The target is the head-to-tail stopper.

Target sequence: MTFPAQFDVQYEKYRAGAKNAHGNAVDAWDPPVPRKVIGWGPPQSSQPEPKLAGHDREVVDIEVMVPPDWTSGHRDRITLPGEGITQQIGGVESTAGNPFGWVPGHIINVRRVDG

Starting binder sequence: SSLLEFLRELLEEFEEEFMEEVRERFDLSEEEIEAAREFYGELRERFLEEAREEIRRAEEEGISPPSLLFFFYRMSEDLFEEMREFIEELLRSR

Here is the predicted structure of the unmutated complex.
């Protein structure tokens, strides 16, 4: 049993190894495609410290709940209505580890992309 | 509201799935199952009262539906954690 994924977002997959016209490495993303998510909100913390994620321990700005079959990865971009462009930190956090077999969705940690 | 009715139906379906799983997994007696169902019912009613308040607040303040559903997900995690703790205590008291 899962929560419905009815909210449209724009998803851009990160292209590793992209180069500019001079052959220098650059960051690049595939064109935006629409995908659906369950919702999003401020990072959950039962602790006084901010939520950190990824190898570099970046500060998480928003948690996005995605359907259980969602795939995405570090540095992918998700444009959330009302929040702007965000970038994924680390991998998808699975909720499948609970002892009752209930999988409502998964969590993606994102940071806002400064303009 | 239709969202509150949706949440009630969802929690009732979760109850049935939860009780089937724990009965089989832990070989619970009928008395233990009744105790677990009673506790779940108390948690369900608390959940729905809190949800009713949040839906009302969201309608008054214009809070977006994506944030509201995310909040209900977090509330459901608390409910299932309390149920897990209740079942563990039942098993320890055998």
């Amino acid at each position: 049993m899962t929560f419905p994924a009815q909210f449209d977002v724009q998803y851009e997959k990160y292209r590793a190894g992209a180069k500019n016209a001079h052959g220098n490495a650059v960051d690049a993303w595939d064109p935006p495609v629409p995908r659906k998510v369950i919702g999003w909100g401020p990072p959950q913390s039962s602790q006084p410290e901010p939520k950190l994620a990824g190898h570099d321990r970046e500060v998480v700005d928003i948690e996005v709940m995605v359907p259980p079959d969602w795939t995405s990865g570090h540095r992918d971009r998700i444009t959330l209505p009302g929040e702007g462009i965000t970038q994924q930190i680390g991998g998808v956090e699975s909720t499948a580890g609970n002892p009752f077999g209930w999988v409502p969705g998964h969590i993606i940690n994102v940071r806002r992309v400064d303009g | 509201s239709s969202l509150l009715e949706f949440l009630r139906e969802l929690l009732e379906e979760f109850e049935e799935e939860f009780m089937e799983e724990v009965r089989e997994r832990f070989d619970l007696s009928e008395e233990e199952i009744e105790a677990a169902r009673e506790f779940y019912g108390e948690l369900r009613e608390r959940f729905l009262e809190e949800a009713r308040e949040e839906i009302r607040r969201a309608e008054e303040e214009g809070i977006s539906p994506p944030s509201l559903l995310f909040f209900f997900y977090r509330m459901s995690e608390d409910l299932f954690e309390e149920m897990r703790e209740f079942i563990e205590e039942l098993l320890r008291s055998r």

The structures and binding effects described here are a prediction model's presumably reasonable guesses, and none has been measured.

Q: On the binder's first helix, Glu13 rests against target Met1, and Phe14 against Met1 and Trp102. What does E13Y/F14W do?

A: Computed binding goes up, and this becomes the current lead. Both new residues hydrogen-bond to the backbone of target Met1, and Trp14 lies against Phe3, Trp102 and Pro104. Large rings with polar groups probably suit this mix of greasy side chains and exposed backbone, though neither edit is tested alone.

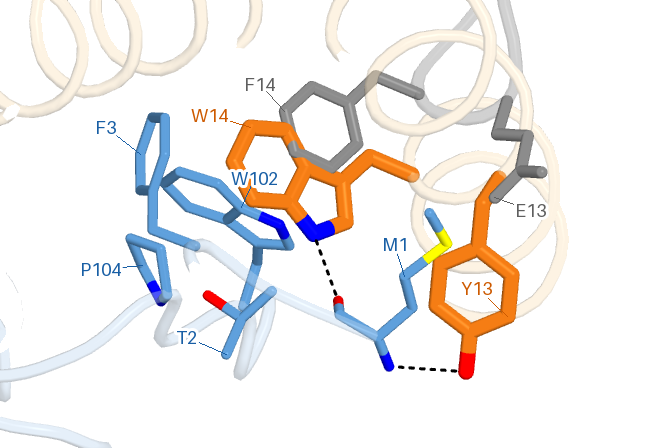
E13Y/F14W near target Met1, Phe3, Trp102 and Pro104, with old side chains gray, new ones orange and target residues blue. Only one of the repeated predictions is pictured each time, with dashes for its possible hydrogen bonds; the discussion ignores those that don't recur across predictions.

Q: Glu77, on the binder's third helix, only grazes target Thr95 and Ile107. How does E77L fare?

A: Predicted binding is about the same, so the edit is dropped. Leucine settles against target Thr95 and Pro104, but this added contact apparently counts for little.

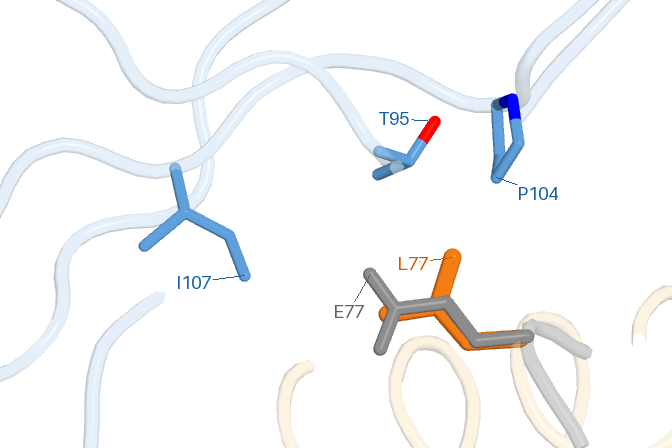
E77L beside target Thr95, Pro104 and Ile107.

Q: Binder Phe80, on the same helix, leans on target Trp102. What about F80I?

A: The result is a better predicted binder and becomes the current lead. Ile80 touches target Trp102 and Pro104, while binder Phe18, Tyr40 and Met83 now also reach Trp102. The smaller side chain may let its neighbors close around that ring.

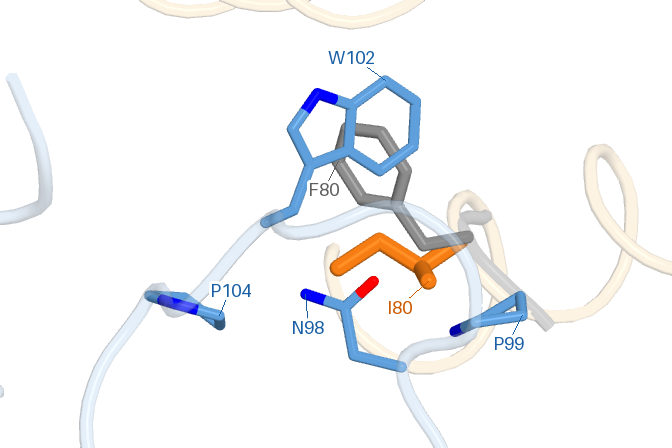
F80I with target Asn98, Pro99, Trp102 and Pro104.

Q: Binder Phe6 covers target Met1 and Pro4, Leu10 lies along Met1 through Phe3, and Leu79 meets Trp102. What follows from F6R/L10V/L79E?

A: A large predicted loss follows, and the current lead stays. The model finds no reliable placement for this binder. Adding charges and shrinking a leucine plausibly spoils the hydrophobic face, but the blame cannot be divided.

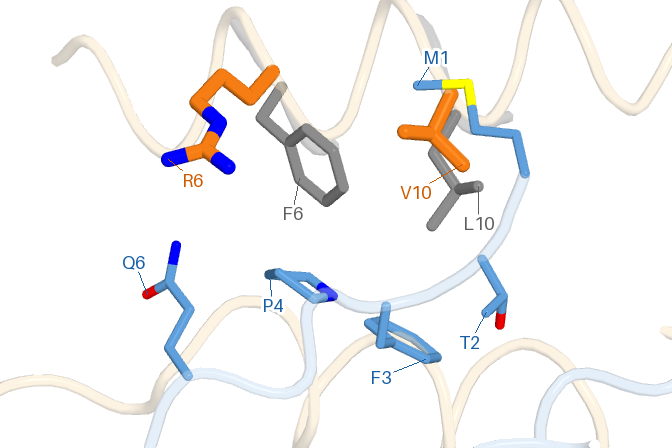
F6R/L10V overlaid on the earlier design's pose, beside target Met1, Thr2, Phe3 and Pro4.

Q: Tyr73, midway along the binder's third helix, contacts target Phe3, Ile38, Met65, Pro104 and Gly105, and hydrogen-bonds to the backbone of Gly105 and His106. What happens with Y73N?

A: The variant is far less likely to bind, by the model, and is discarded. Its position on the target is uncertain. Asparagine can form hydrogen bonds, but is probably too short and polar to fill this hydrophobic pocket.

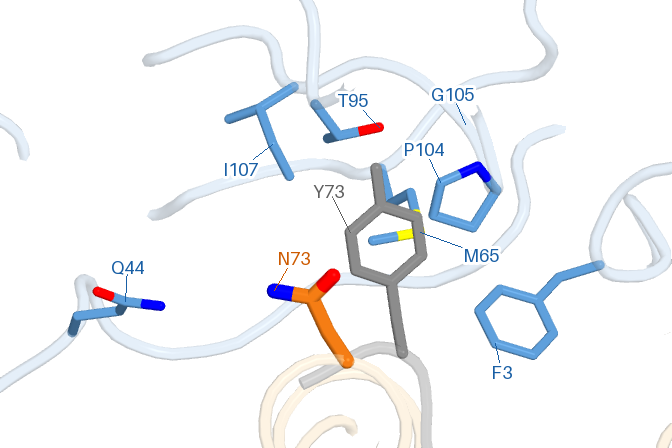
Y73N among target Phe3, Met65, Pro104 and Gly105.

Q: Binder Glu17 brushes target Trp102, and Arg84 lies over the loop residues Pro99 and Phe100. How does E17D/R84I compare?

A: Computed binding goes down, so neither edit is kept. Asp17 has no persistent contact, while Ile84 touches target Asn98, Pro99 and Phe100. Binder Tyr40 and Met83 lose touch with Trp102, which may outweigh the added packing.

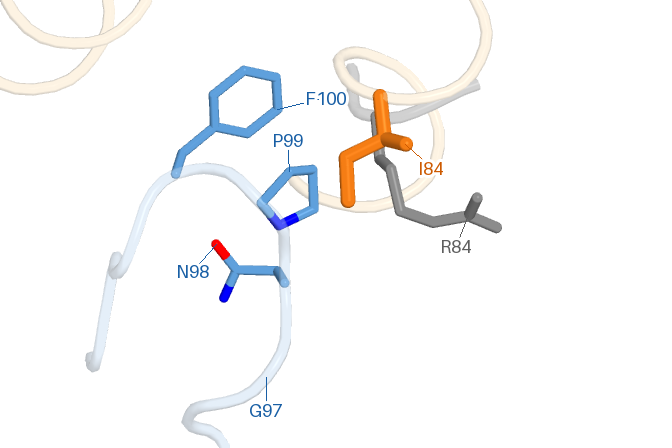
R84I beside target Asn98, Pro99 and Phe100.

Q: Pro65, near the start of the binder's third helix, sits against target Phe7. What does P65E do?

A: The prediction hardly moves, and the current lead remains. Glu65 still touches target Phe7 and adds a hydrogen bond to Gln6, which may gain little over bonding to water.

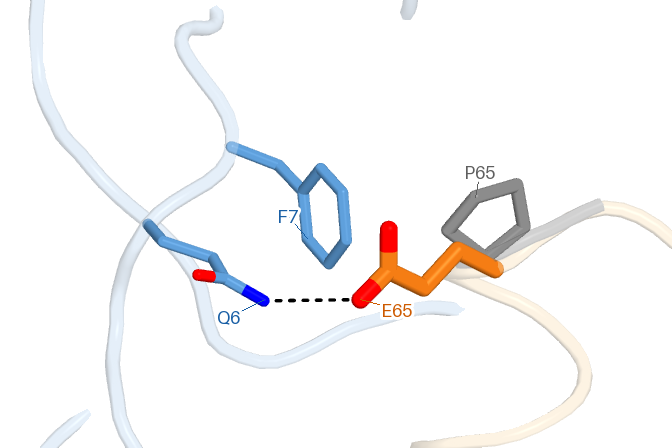
P65E next to target Gln6 and Phe7.

Q: Binder Tyr73 still occupies the pocket by target Phe3 and Met65, bonding to the Gly105 and His106 backbone. What about Y73I?

A: This is a poorer predicted binder and is set aside, though the loss is milder than with asparagine. Ile73 holds target Phe3, Ile38 and Met65, but gives up Pro104, Gly105 and the hydrogen bonds. Hydrophobicity seems to do part of the job, with reach needed for the rest.

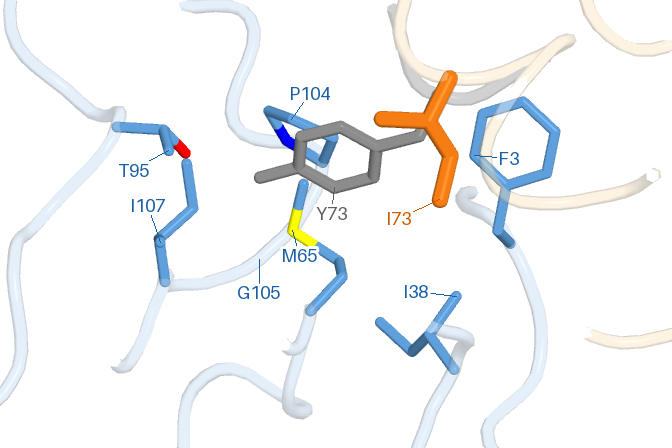
Y73I with target Phe3, Ile38, Met65, Pro104 and Gly105.

Q: Met83, late in the binder's third helix, touches target Trp102. How does M83L fare?

A: It brings a large predicted gain and becomes the current lead. Leu83 meets target Phe100 instead, binder Ser76 and Glu77 pick up Trp102, and binder Phe26 shifts from Phe100 to Pro99. Branched leucine may seat this loop better, although the contacts do not explain so large an effect.

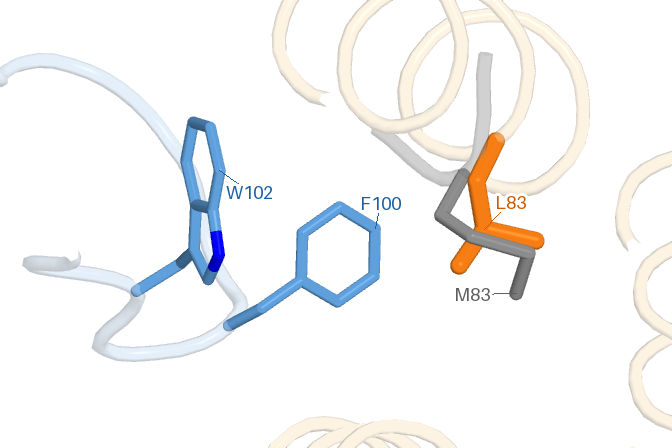
M83L beside target Phe100 and Trp102.

Q: Binder Tyr73 now rests on target Phe3, Met65, Pro104 and Ile107, without its earlier hydrogen bonds. What does Y73N do in this setting?

A: Computed binding again falls sharply, no dependable pose emerges, and the edit is rejected. With no hydrogen bonds to lose here, the result suggests that the ring's bulk matters in itself.

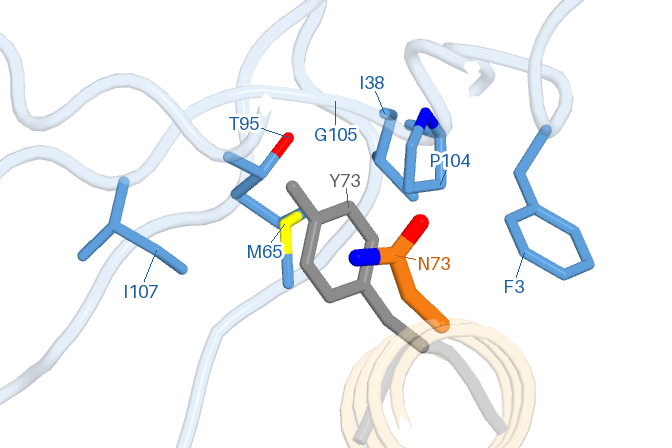
Y73N among target Phe3, Met65, Pro104 and Ile107.

Q: Binder Pro66 touches target Phe7 and Trp40, with a backbone-to-backbone hydrogen bond to Trp40. Binder Leu69 meets Phe7 and Ile38, and Ser76 meets Trp102. What comes of P66V/L69I/S76V?

A: By the model, this design is much less likely to bind, and it is dropped. Val66 lacks the backbone bond and Ile69 leaves target Phe7, although Val76 adds Phe3. All three new residues branch at the beta carbon, which may crowd the helix and shift its fit.

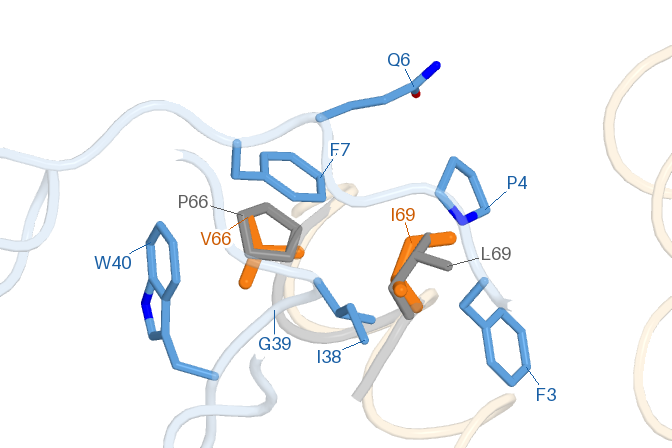
P66V/L69I near target Phe7, Ile38, Gly39 and Trp40.

Q: Binder Glu21 touches target Phe100, and Phe70 lies across Trp40, Gly41, Glu63 and Met65 on the target's strands. Binder Tyr73 contacts Phe3, Met65, Pro104 and Ile107. What about E21N/F70Y/Y73W?

A: Computed binding rises, making this the current lead. Asn21 hydrogen-bonds to the backbone of target Phe100, and Tyr70 to Glu63 and the backbone of Pro42. Trp73 spans target Phe3, Ile38, Met65, Thr95 and Pro104 through His106. Fuller pocket filling and new polar bonds are both plausible causes.

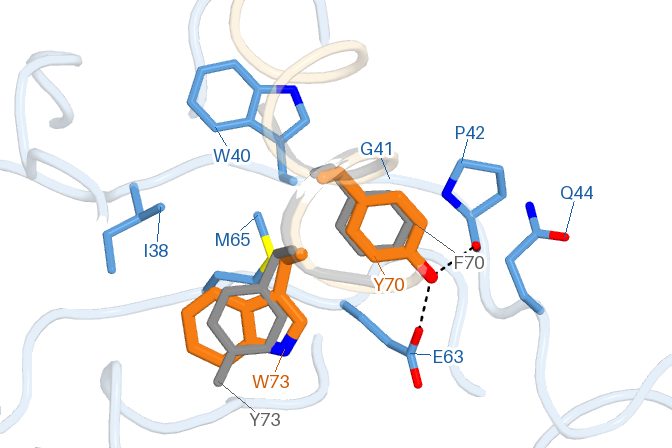
F70Y/Y73W with target Ile38, Trp40, Pro42, Glu63 and Met65.

Q: Phe26, at the end of the binder's first helix, rests on target Pro99. How does F26L compare?

A: It is a far poorer predicted binder and is not kept. Leu26 makes no lasting contact, binder Arg25 also leaves Pro99, and Asn21 loses its bond to target Phe100. Aromatic rings stack well on proline, so this one may anchor the loop.

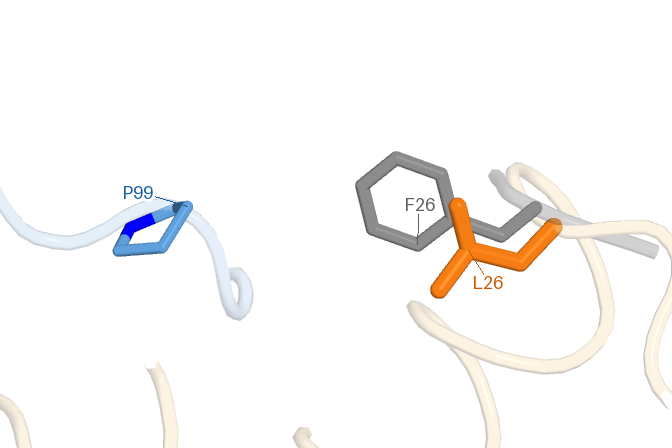
F26L beside target Pro99.

Q: Binder Tyr70 covers target Trp40, Gly41, Gln44 and Met65, and hydrogen-bonds to Pro42 and Glu63. What does the reversal Y70F do?

A: Predicted binding is essentially unchanged, and Tyr70 stays. Phenylalanine loses those bonds but packs against target Trp40, Gly41, Pro42 and Met65. The hydroxyl seems dispensable, so the earlier gain more likely comes from E21N, Y73W or both.

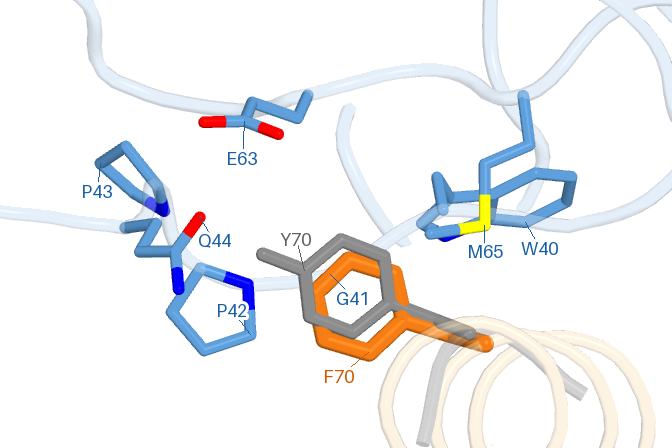
Y70F with target Trp40, Gly41, Pro42, Glu63 and Met65.

Q: Binder Glu17 skims target Phe100 and Gly101, Pro66 touches Phe7 and bonds to the Trp40 backbone, and Leu69 meets Phe3 and Phe7. What happens with E17D/P66A/L69M?

A: There is no clear predicted gain or loss, so the current lead stands. Ala66 and Met69 preserve the old contacts, backbone bond included, and Asp17 stays marginal. These sites apparently tolerate substitutions that keep the fit.

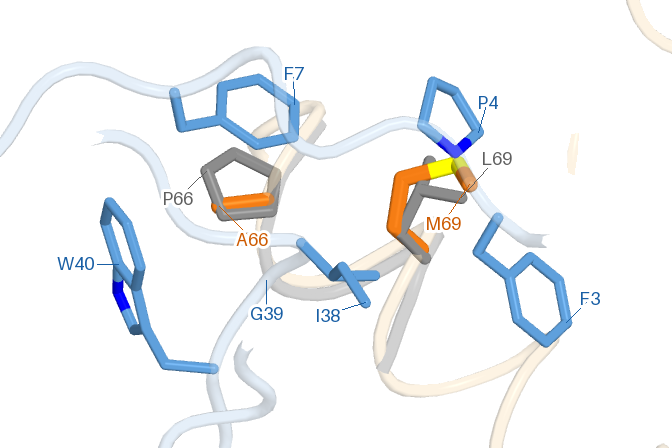
P66A/L69M near target Phe3, Phe7 and Trp40.

Q: Binder Pro65 still sits against target Phe7. How does P65E fare in this background?

A: This time computed binding goes down, and proline stays. Glu65 touches target Phe7 but lacks the Gln6 bond seen earlier. Its charge may go uncompensated, though the contacts leave the reason uncertain.

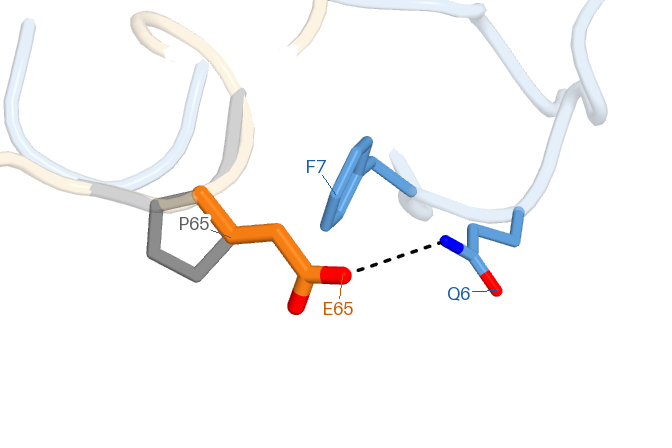
P65E beside target Gln6 and Phe7.

The best design overall carries E13Y/F14W/E21N/F70Y/Y73W/F80I/M83L and is a far better predicted binder than the start.

Final sequence: SSLLEFLRELLEYWEEEFMENVRERFDLSEEEIEAAREFYGELRERFLEEAREEIRRAEEEGISPPSLLYFFWRMSEDLIEELREFIEELLRSR

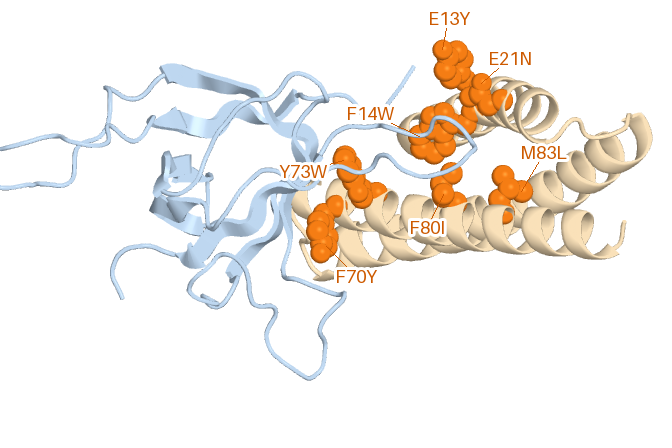
The final complex, with the target pale blue, the binder pale orange and side chains that differ from the start as orange spheres.

For this target, the predictions favor a largely hydrophobic face on the binder's first and third helices. Binder position 73 needs a large aromatic for the pocket by target Phe3, Met65 and Pro104, while either phenylalanine or tyrosine serves at 70. Binder Phe6, Leu10, Tyr13 and Trp14 cover the target's N-terminus. Around the target loop from Pro99 to Trp102, the model prefers phenylalanine at binder position 26, isoleucine at 80 and leucine at 83, with Asn21 supplying a backbone hydrogen bond.

The predictions argue against shrinking the rings at binder positions 26 and 73, and against glutamate at 65. Combined edits also caution against charging the hydrophobic face or introducing beta-branched residues together at 66, 69 and 76. Extra contacts, as with Leu77 or the Tyr70 hydroxyl, need not improve predicted binding.